Minibinder variants against a bacterial formyltetrahydrofolate deformylase

The target is formyltetrahydrofolate deformylase from Gammaproteobacteria, and the sequence used may be one domain of it.

Target sequence: MQHEKNHFILKISCPATSGIVAAVASCLAGNGCYIGEMAQFDDEYSGTFFMRAVFRFNDGHDGDIQQLKTGFDVVAKDFAMQWELHDTRRPMRVLFVVRCAFC

Starting binder, 90 residues: EKISKKEFKKIVKRLAKIIKFLFGGDHDDDDDNISLRYFDDDDDDDDDGEGEAEFEIEVNANDSKNFVMSIGELLLENLKKYGLELEVKV

The two are predicted to dock like this:
Amino acid sequence: MQHEKNHFILKISCPATSGIVAAVASCLAGNGCYIGEMAQFDDEYSGTFFMRAVFRFNDGHDGDIQQLKTGFDVVAKDFAMQWELHDTRRPMRVLFVVRCAFC
Amino acid sequence: EKISKKEFKKIVKRLAKIIKFLFGGDHDDDDDNISLRYFDDDDDDDDDGEGEAEFEIEVNANDSKNFVMSIGELLLENLKKYGLELEVKV
């Protein structure tokens, strides 16, 4: 069951550059988080880096999620990241419609 | 200026990989979270098979609407280079 009740998911996109993974991991660890999963995807065509991290707080509670978000925002601005951090699994149906008007 | 339908499909495949990575979850690639549909509009234009084509990429995301829309804007900026349009429906 319940593999997600105590976990948070951080999703990131930003221009590809060195140091992103280290900065994200350092921020999470410095805020008392245990990273259970970290994956990255580099879209070389756009030069955009994507990352997803699944983590929890070491004390097993929700911790101070707002303090973590505040600290991470500094990192996010440094790398021009778009990001979200969430703790729920309320799926939302999303439809991406891509059109070619002149094929 | 004009991309082929083959190039269009190639670009959309890349887009779908990004969307699956961000929203689809890697561990559950039985793809309950993502589906892809293609159609083109040959019906009114005659039967030359050119003019318009569309892909629909559907995903169940655990993210806020604001984040999804922000990703959509980023993807659109890249797609404009090929003359493509993107609409995000939530």
């Amino acid at each position: 069951m319940q593999h997600e009740k105590n976990h948070f998911i951080l999703k990131i996109s930003c221009p590809a550059t060195s140091g992103i993974v280290a900065a994200v991991a350092s921020c999470l660890a410095g805020n008392g988080c245990y990273i259970g999963e970290m994956a990255q995807f580099d879209d070389e065509y756009s030069g955009t880096f994507f990352m997803r991290a699944v983590f929890r707080f070491n004390d097993g509670h929700d911790g101070d999620i707002q303090q973590l978000k505040t600290g991470f925002d500094v990192v996010a601005k440094d790398f021009a990241m778009q990001w979200e951090l969430h703790d729920t699994r309320r799926p939302m149906r999303v439809l991406f419609v891509v059109r070619c008007a002149f094929c | 200026e004009k991309i082929s339908k083959k190039e269009f499909k190639k670009i959309v495949k890349r887009l779908a990989k990004i969307i699956k990575f961000l929203f689809g979850g890697d561990h559950d690639d039985d793809d309950d979270n993502i589906s892809l549909r293609y159609f083109d509009d040959d019906d009114d234009d005659d039967d030359d098979g050119e003019g318009e084509a569309e892909f629909e990429i559907e995903v169940n995301a655990n993210d806020s609407k604001n984040f999804v829309m922000s990703i959509g804007e980023l993807l659109l900026e890249n797609l404009k280079k090929y003359g493509l349009e993107l609409e995000v429906k939530v």

No laboratory measurements stand behind what follows: the structures and the effects on binding are all computational predictions.

The first variant changed one residue of the starting design, D63Q. D63 sat in the loop between the binder's second strand and second helix, where it formed a salt bridge with the target's K11 and a hydrogen bond with H86, though its negative charge also lay close to that of E84. Carrying D63Q, the binder was predicted to attach to the target far less firmly, so D63 stayed. The model gave no dependable placement for the variant, so its contacts can't be read. Glutamine is longer than aspartate as well as uncharged, and the extra length may be hard to fit among K11, E84 and H86.

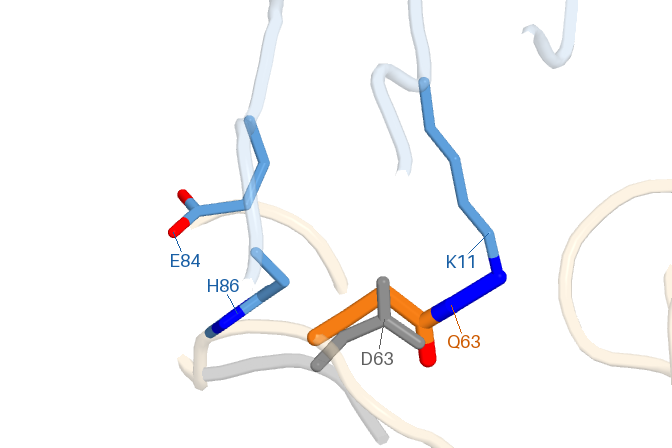
Close-up of D63Q beside the target's K11, E84 and H86, with the old side chain in gray, the new one in orange and the target's residues in blue. Throughout, dashed lines are the polar contacts of just the one model drawn; the discussion ignores those that don't recur across predictions.

Next came F67Y, in the binder's second helix. F67 packed against the target's K11, W83 and E84. What F67Y did to binding, relative to the working design, was predicted to be a reduction, and F67 was kept. Y67 still packed against the same three residues, so the contacts don't explain the loss. Tyrosine differs from phenylalanine only by a hydroxyl, and that added polar group may be poorly accommodated here.

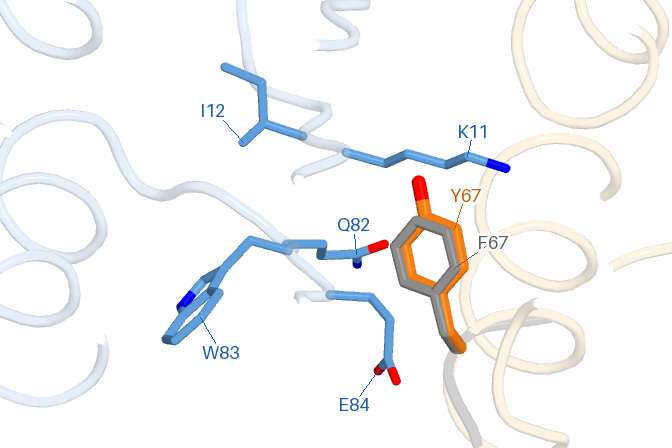
Close-up of F67Y with the target's K11, W83 and E84.

The following variant joined four changes, I18V/F55L/A61I/F67L. In the binder's first helix, I18 packed on the target's F41, D43 and F50. F55 and A61, in its second strand, paired backbone to backbone with V98 and M92, and F67 lay against K11, W83 and E84. As for this combination, the binder ended up binding far worse in the prediction, and none of the changes was kept. No reliable pose emerged to show what became of the contacts. Leucine at 67 has no aromatic ring to offer W83, which may have contributed, but the four changes can't be told apart.

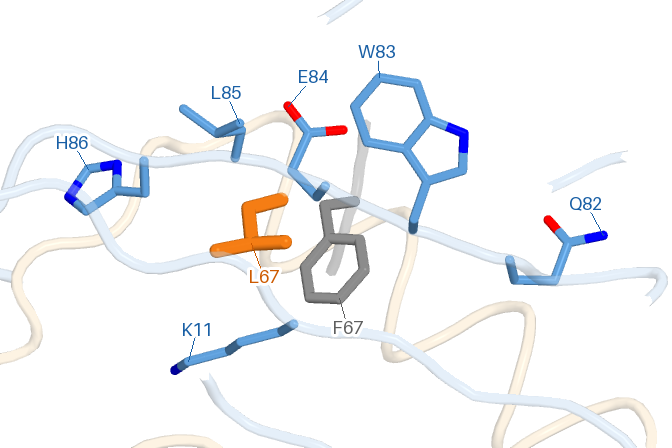
Close-up of F67L, one of the four changes, near the target's K11, W83 and E84.

Another fourfold variant, I3Y/L22V/N60F/F67Y, was also built on the starting design. I3 packed on the target's C100 near the start of the binder. L22, in the first helix, packed on F50 and gave a backbone hydrogen bond to K11. N60, in the second strand, only grazed P91, M92 and R93, while F67 held its place against K11, W83 and E84. Carrying these changes, the binder was expected to attach far less firmly, and the working design stood. The model could not place this binder with confidence. F67Y had already been predicted to weaken binding alone, but how much the other three added is unknown.

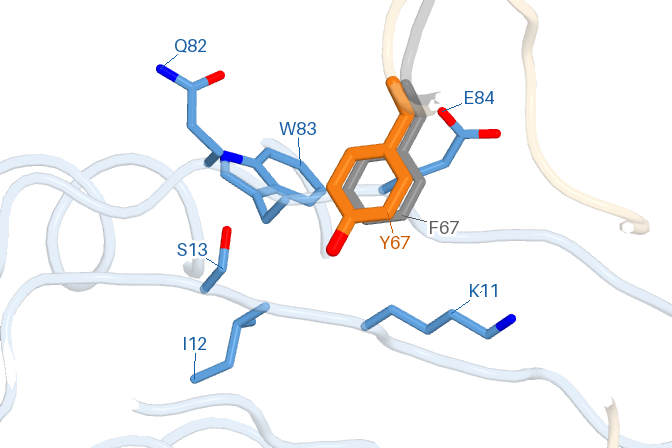
Close-up of F67Y, from the fourfold variant, with the target's K11, W83 and E84.

The next variant, R14L, again changed a single residue. R14, in the first helix, formed a salt bridge with the target's D43 and packed on Y45. What R14L did to binding, relative to the working design, was predicted to be a large reduction, and the arginine stayed. The new pose was too uncertain to read. The likely reason is charge: leucine can't pair with D43, whose negative charge would be left without its partner.

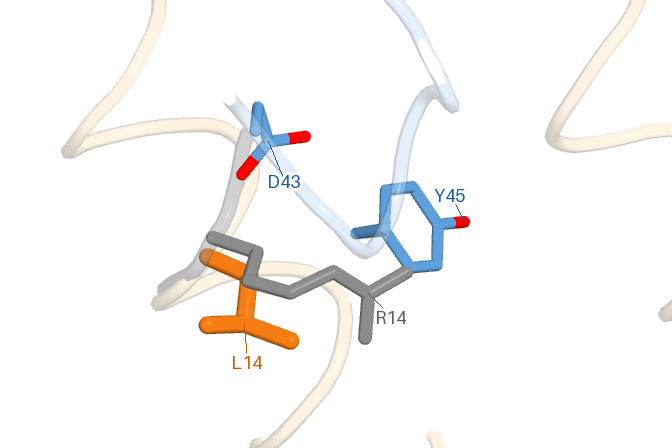
Close-up of R14L beside the target's D43 and Y45.

Then came G25D/D28E/D32E/I57L. The first three positions lie in the long loop after the first helix and had no steady contact with the target. I57, in the second strand, paired backbone to backbone with F96. As for this set, the binder ended up binding better in the prediction, and all four changes were carried forward into a new working design. L57 kept its backbone pairing, and the loop residues still touched nothing steadily. Elsewhere, F55, L79 and L84 now packed on the target's V98, while F8 lost its packing on R99 and E58 lost its packing on L95. The extra nonpolar contact around V98 may have helped, but nothing shows which change brought it about.

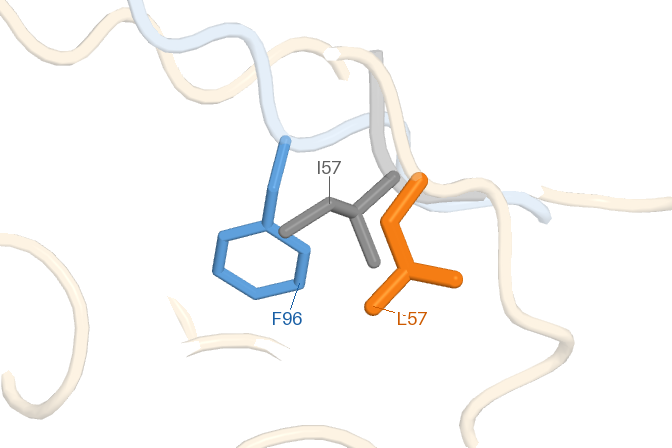
Close-up of I57L alongside the target's F96.

From that design, E54I was tried. E54, in the second strand, packed on the target's V97, and in the starting design it had also formed a salt bridge with R99. Carrying E54I, the binder was modelled as attaching far less firmly, so E54 remained. I54 still packed on V97, but V12 no longer packed on V98, nor V68 on M92. Isoleucine can't answer the positive charge of nearby R99, which is a plausible part of the cost.

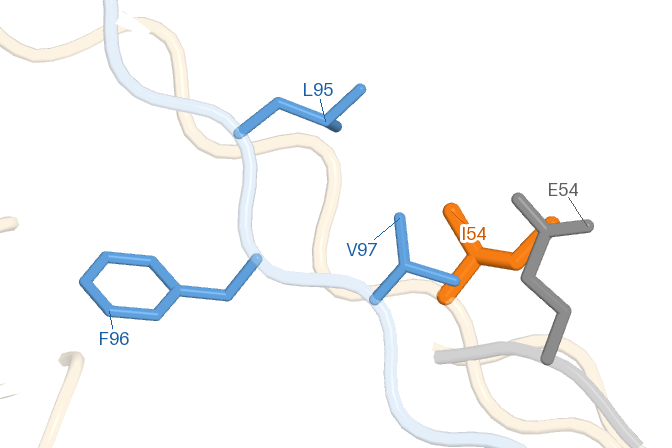
Close-up of E54I near the target's L95, F96 and V97, with the old binder laid onto the new pose.

The next variant combined I18K/E54M/V59E/L74Y. I18 packed on F41, D43 and F50, E54 packed on V97, V59 paired through its backbone with V94, and L74, in the second helix, packed on F50. What the combination did to binding, relative to the working design, was predicted to be a large reduction, and it was set aside. There was no trustworthy pose to compare. Lysine at 18 would put a charge where a nonpolar side chain had met F41 and F50, one possible cause among four.

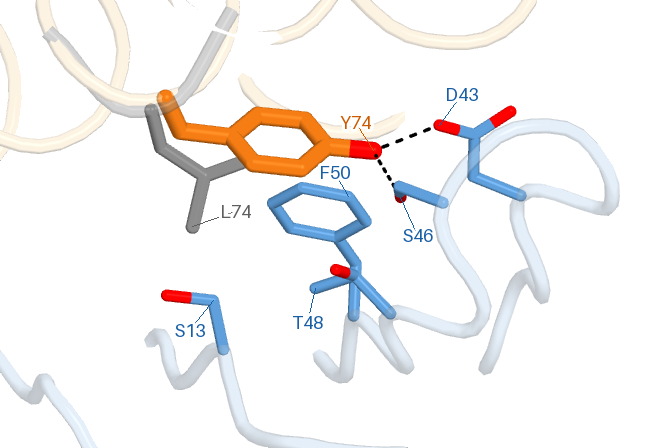
Close-up of L74Y, one of the four changes, around the target's T48 and F50.

F21I/F55L/L84Y/E87R followed. F21, in the first helix, reached across A39, Q40, F41, F50, M51 and R52 and gave a backbone hydrogen bond to R52. F55 paired with V98 and packed on it, L84 packed on V98 and C100, and E87, in the third strand, paired with V97 and formed a salt bridge with R99. As for these four, the binder ended up binding far worse by prediction, and the working design was unchanged. Its placement was again unresolved. Arginine at 87 would set like charge against R99 where there had been attraction, though the other changes may matter as much.

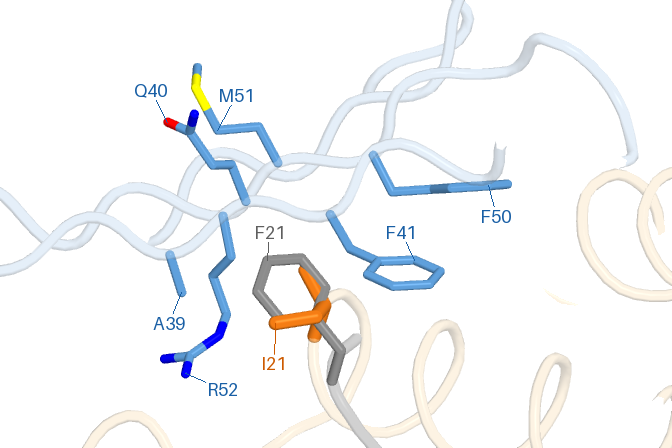
Close-up of F21I, from the fourfold variant, among the target's F41, F50, M51 and R52.

F67Y was then tried by itself on the current working design. F67 still packed on K11, W83 and E84. Carrying F67Y, the binder was predicted to attach far less firmly, and F67 was kept. This time the model found no dependable placement, so the contacts can't say why. The same inference holds as before: the added hydroxyl seems unwelcome at this spot.

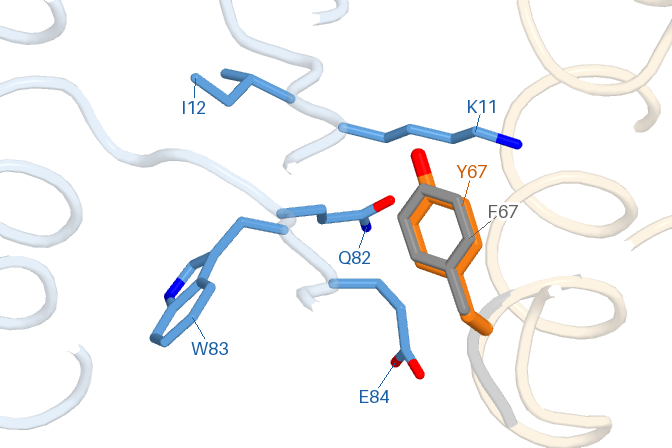
Close-up of F67Y on the current working design, with the target's K11, W83 and E84.

L74H changed the second-helix residue that packed on F50. What L74H did to binding, relative to the working design, was predicted to be essentially nothing, and the leucine was retained. H74 gave up F50 but packed on T48 and formed a hydrogen bond with it. One polar contact seems to have made up for one nonpolar contact.

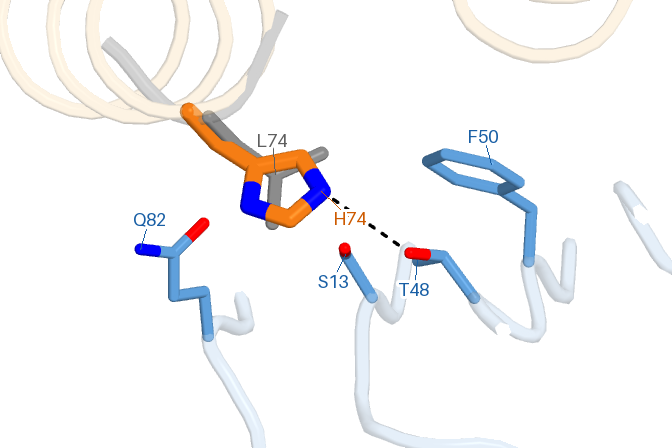
Close-up of L74H between the target's T48 and F50.

D63S returned to the loop position whose aspartate bridged to K11 and bonded to H86 while crowding E84 with like charge. As for D63S, the binder ended up binding better in the prediction, and the serine was carried forward. S63 formed hydrogen bonds with K11 and E84. Next to it, N62 gained a backbone hydrogen bond to K11 and a side-chain hydrogen bond to the backbone of R89, and K65 came to pack on M92. Serine is both short and neutral, so it probably eases the repulsion from E84 without the length of glutamine.

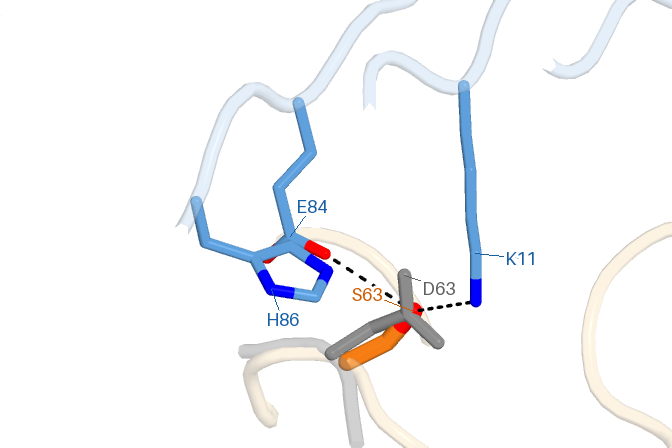
Close-up of D63S with the target's K11, E84 and H86.

The next variant was E58N/V68Y/L74K/L84M. E58, in the second strand, packed on R93 and formed a salt bridge with it. V68 packed on M92 and V94, L74 on F50, and L84 on V98 and C100. Carrying these changes, the binder was expected to attach far less firmly, and the working design stood. No pose was reliable enough to read. Asparagine can't replace the charge that met R93, but the losses can't be divided among the four.

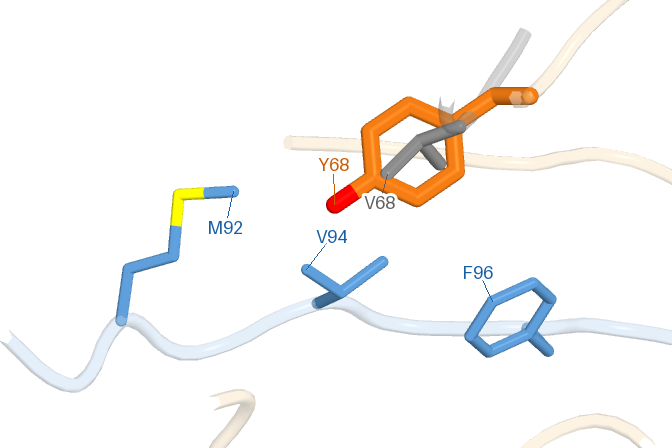
Close-up of V68Y, one of the four changes, near the target's M92, V94 and F96.

F23M/G51F/N62Q/L84I came next. F23 packed on F96, G51 paired backbone to backbone with C103, N62 made the hydrogen bonds described above and packed on R89, and L84 packed on V98 and C100. What this set did to binding, relative to the working design, was predicted to be a large reduction, so it was dropped. Here the pose was clear. M23 only brushed K11 and F96, F51 lost the pairing with C103, Q62 lost its hold on R89, and I84 lost V98. Contact thinned at several places at once, which fits the result without singling out a change.

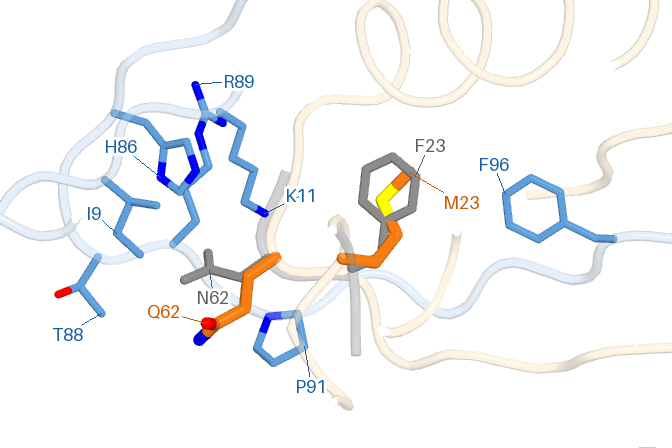
Close-up of N62Q and F23M around the target's K11, H86, R89 and F96.

L15V altered a first-helix residue that scarcely met V98. As for L15V, the binder ended up binding better in the prediction, and the valine was carried forward. V15 had no steady contact of its own. F21 regained its backbone hydrogen bond to R52 and N62 packed on T88, though N62 lost its bond to the backbone of R89. These small shifts don't clearly account for the gain.

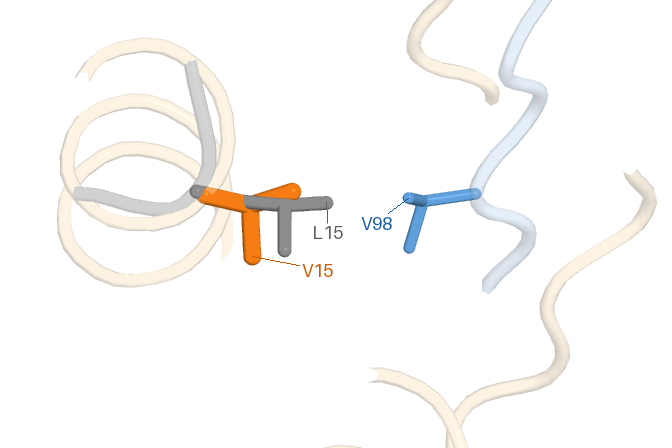
Close-up of L15V near the target's V98.

Y82H changed a second-helix residue with no steady contact with the target. Carrying Y82H, the binder was predicted to attach less firmly, and Y82 stayed. H82 touched nothing steadily either. N62 regained its bond to the backbone of R89 and packed on that residue, but lost its packing on H86 and T88, and F8 lost C103. The mixed contacts leave the cause open.

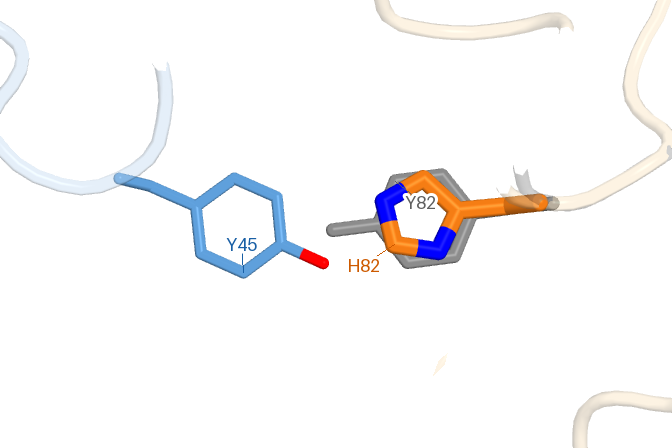
Close-up of Y82H near the target's Y45.

The best design overall is therefore the starting one with L15V/G25D/D28E/D32E/I57L/D63S, and its predicted binding is far better than at the start.

Final binder: EKISKKEFKKIVKRVAKIIKFLFGDDHEDDDENISLRYFDDDDDDDDDGEGEAEFELEVNANSSKNFVMSIGELLLENLKKYGLELEVKV

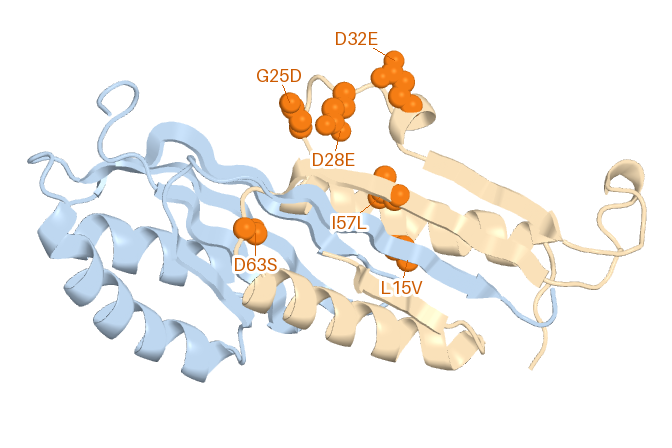
The whole final complex, with the target in pale blue, the binder in pale orange and the side chains that differ from the start as orange spheres.

What this target wants, as far as the predictions show, begins with strand pairing. The binder's residues 53, 55, 57, 59 and 61 pair through their backbones with the target's C100, V98, F96, V94 and M92, and 85, 87 and 89 pair with R99, V97 and L95. Around that frame, the predictions favor phenylalanine at 67 against K11, W83 and E84; tyrosine lost ground there twice by itself, and leucine failed only in company. They favor arginine at 14 to meet D43, and glutamate at 54, near R99. At 63 a short, neutral serine did better than aspartate, while the longer glutamine did much worse. Position 74 accepts leucine or histidine about equally; tyrosine and lysine appeared there only in failed combinations.

Other preferences are less certain because the changes came together. It seems prudent to keep a large aromatic at 21, nonpolar side chains at 18, 23, 68 and 84, glycine at 51, asparagine at 62, and glutamate at 58 and 87 facing R93 and R99. The gain from the loop changes and I57L belongs to the set, not to any one of them. Valine at 15 and tyrosine at 82 are favored even though neither touches the target steadily, so residues away from the interface deserve care too. Above all, the predictions advise against removing a charge that pairs with D43, and against adding length at 63 or a hydroxyl at 67.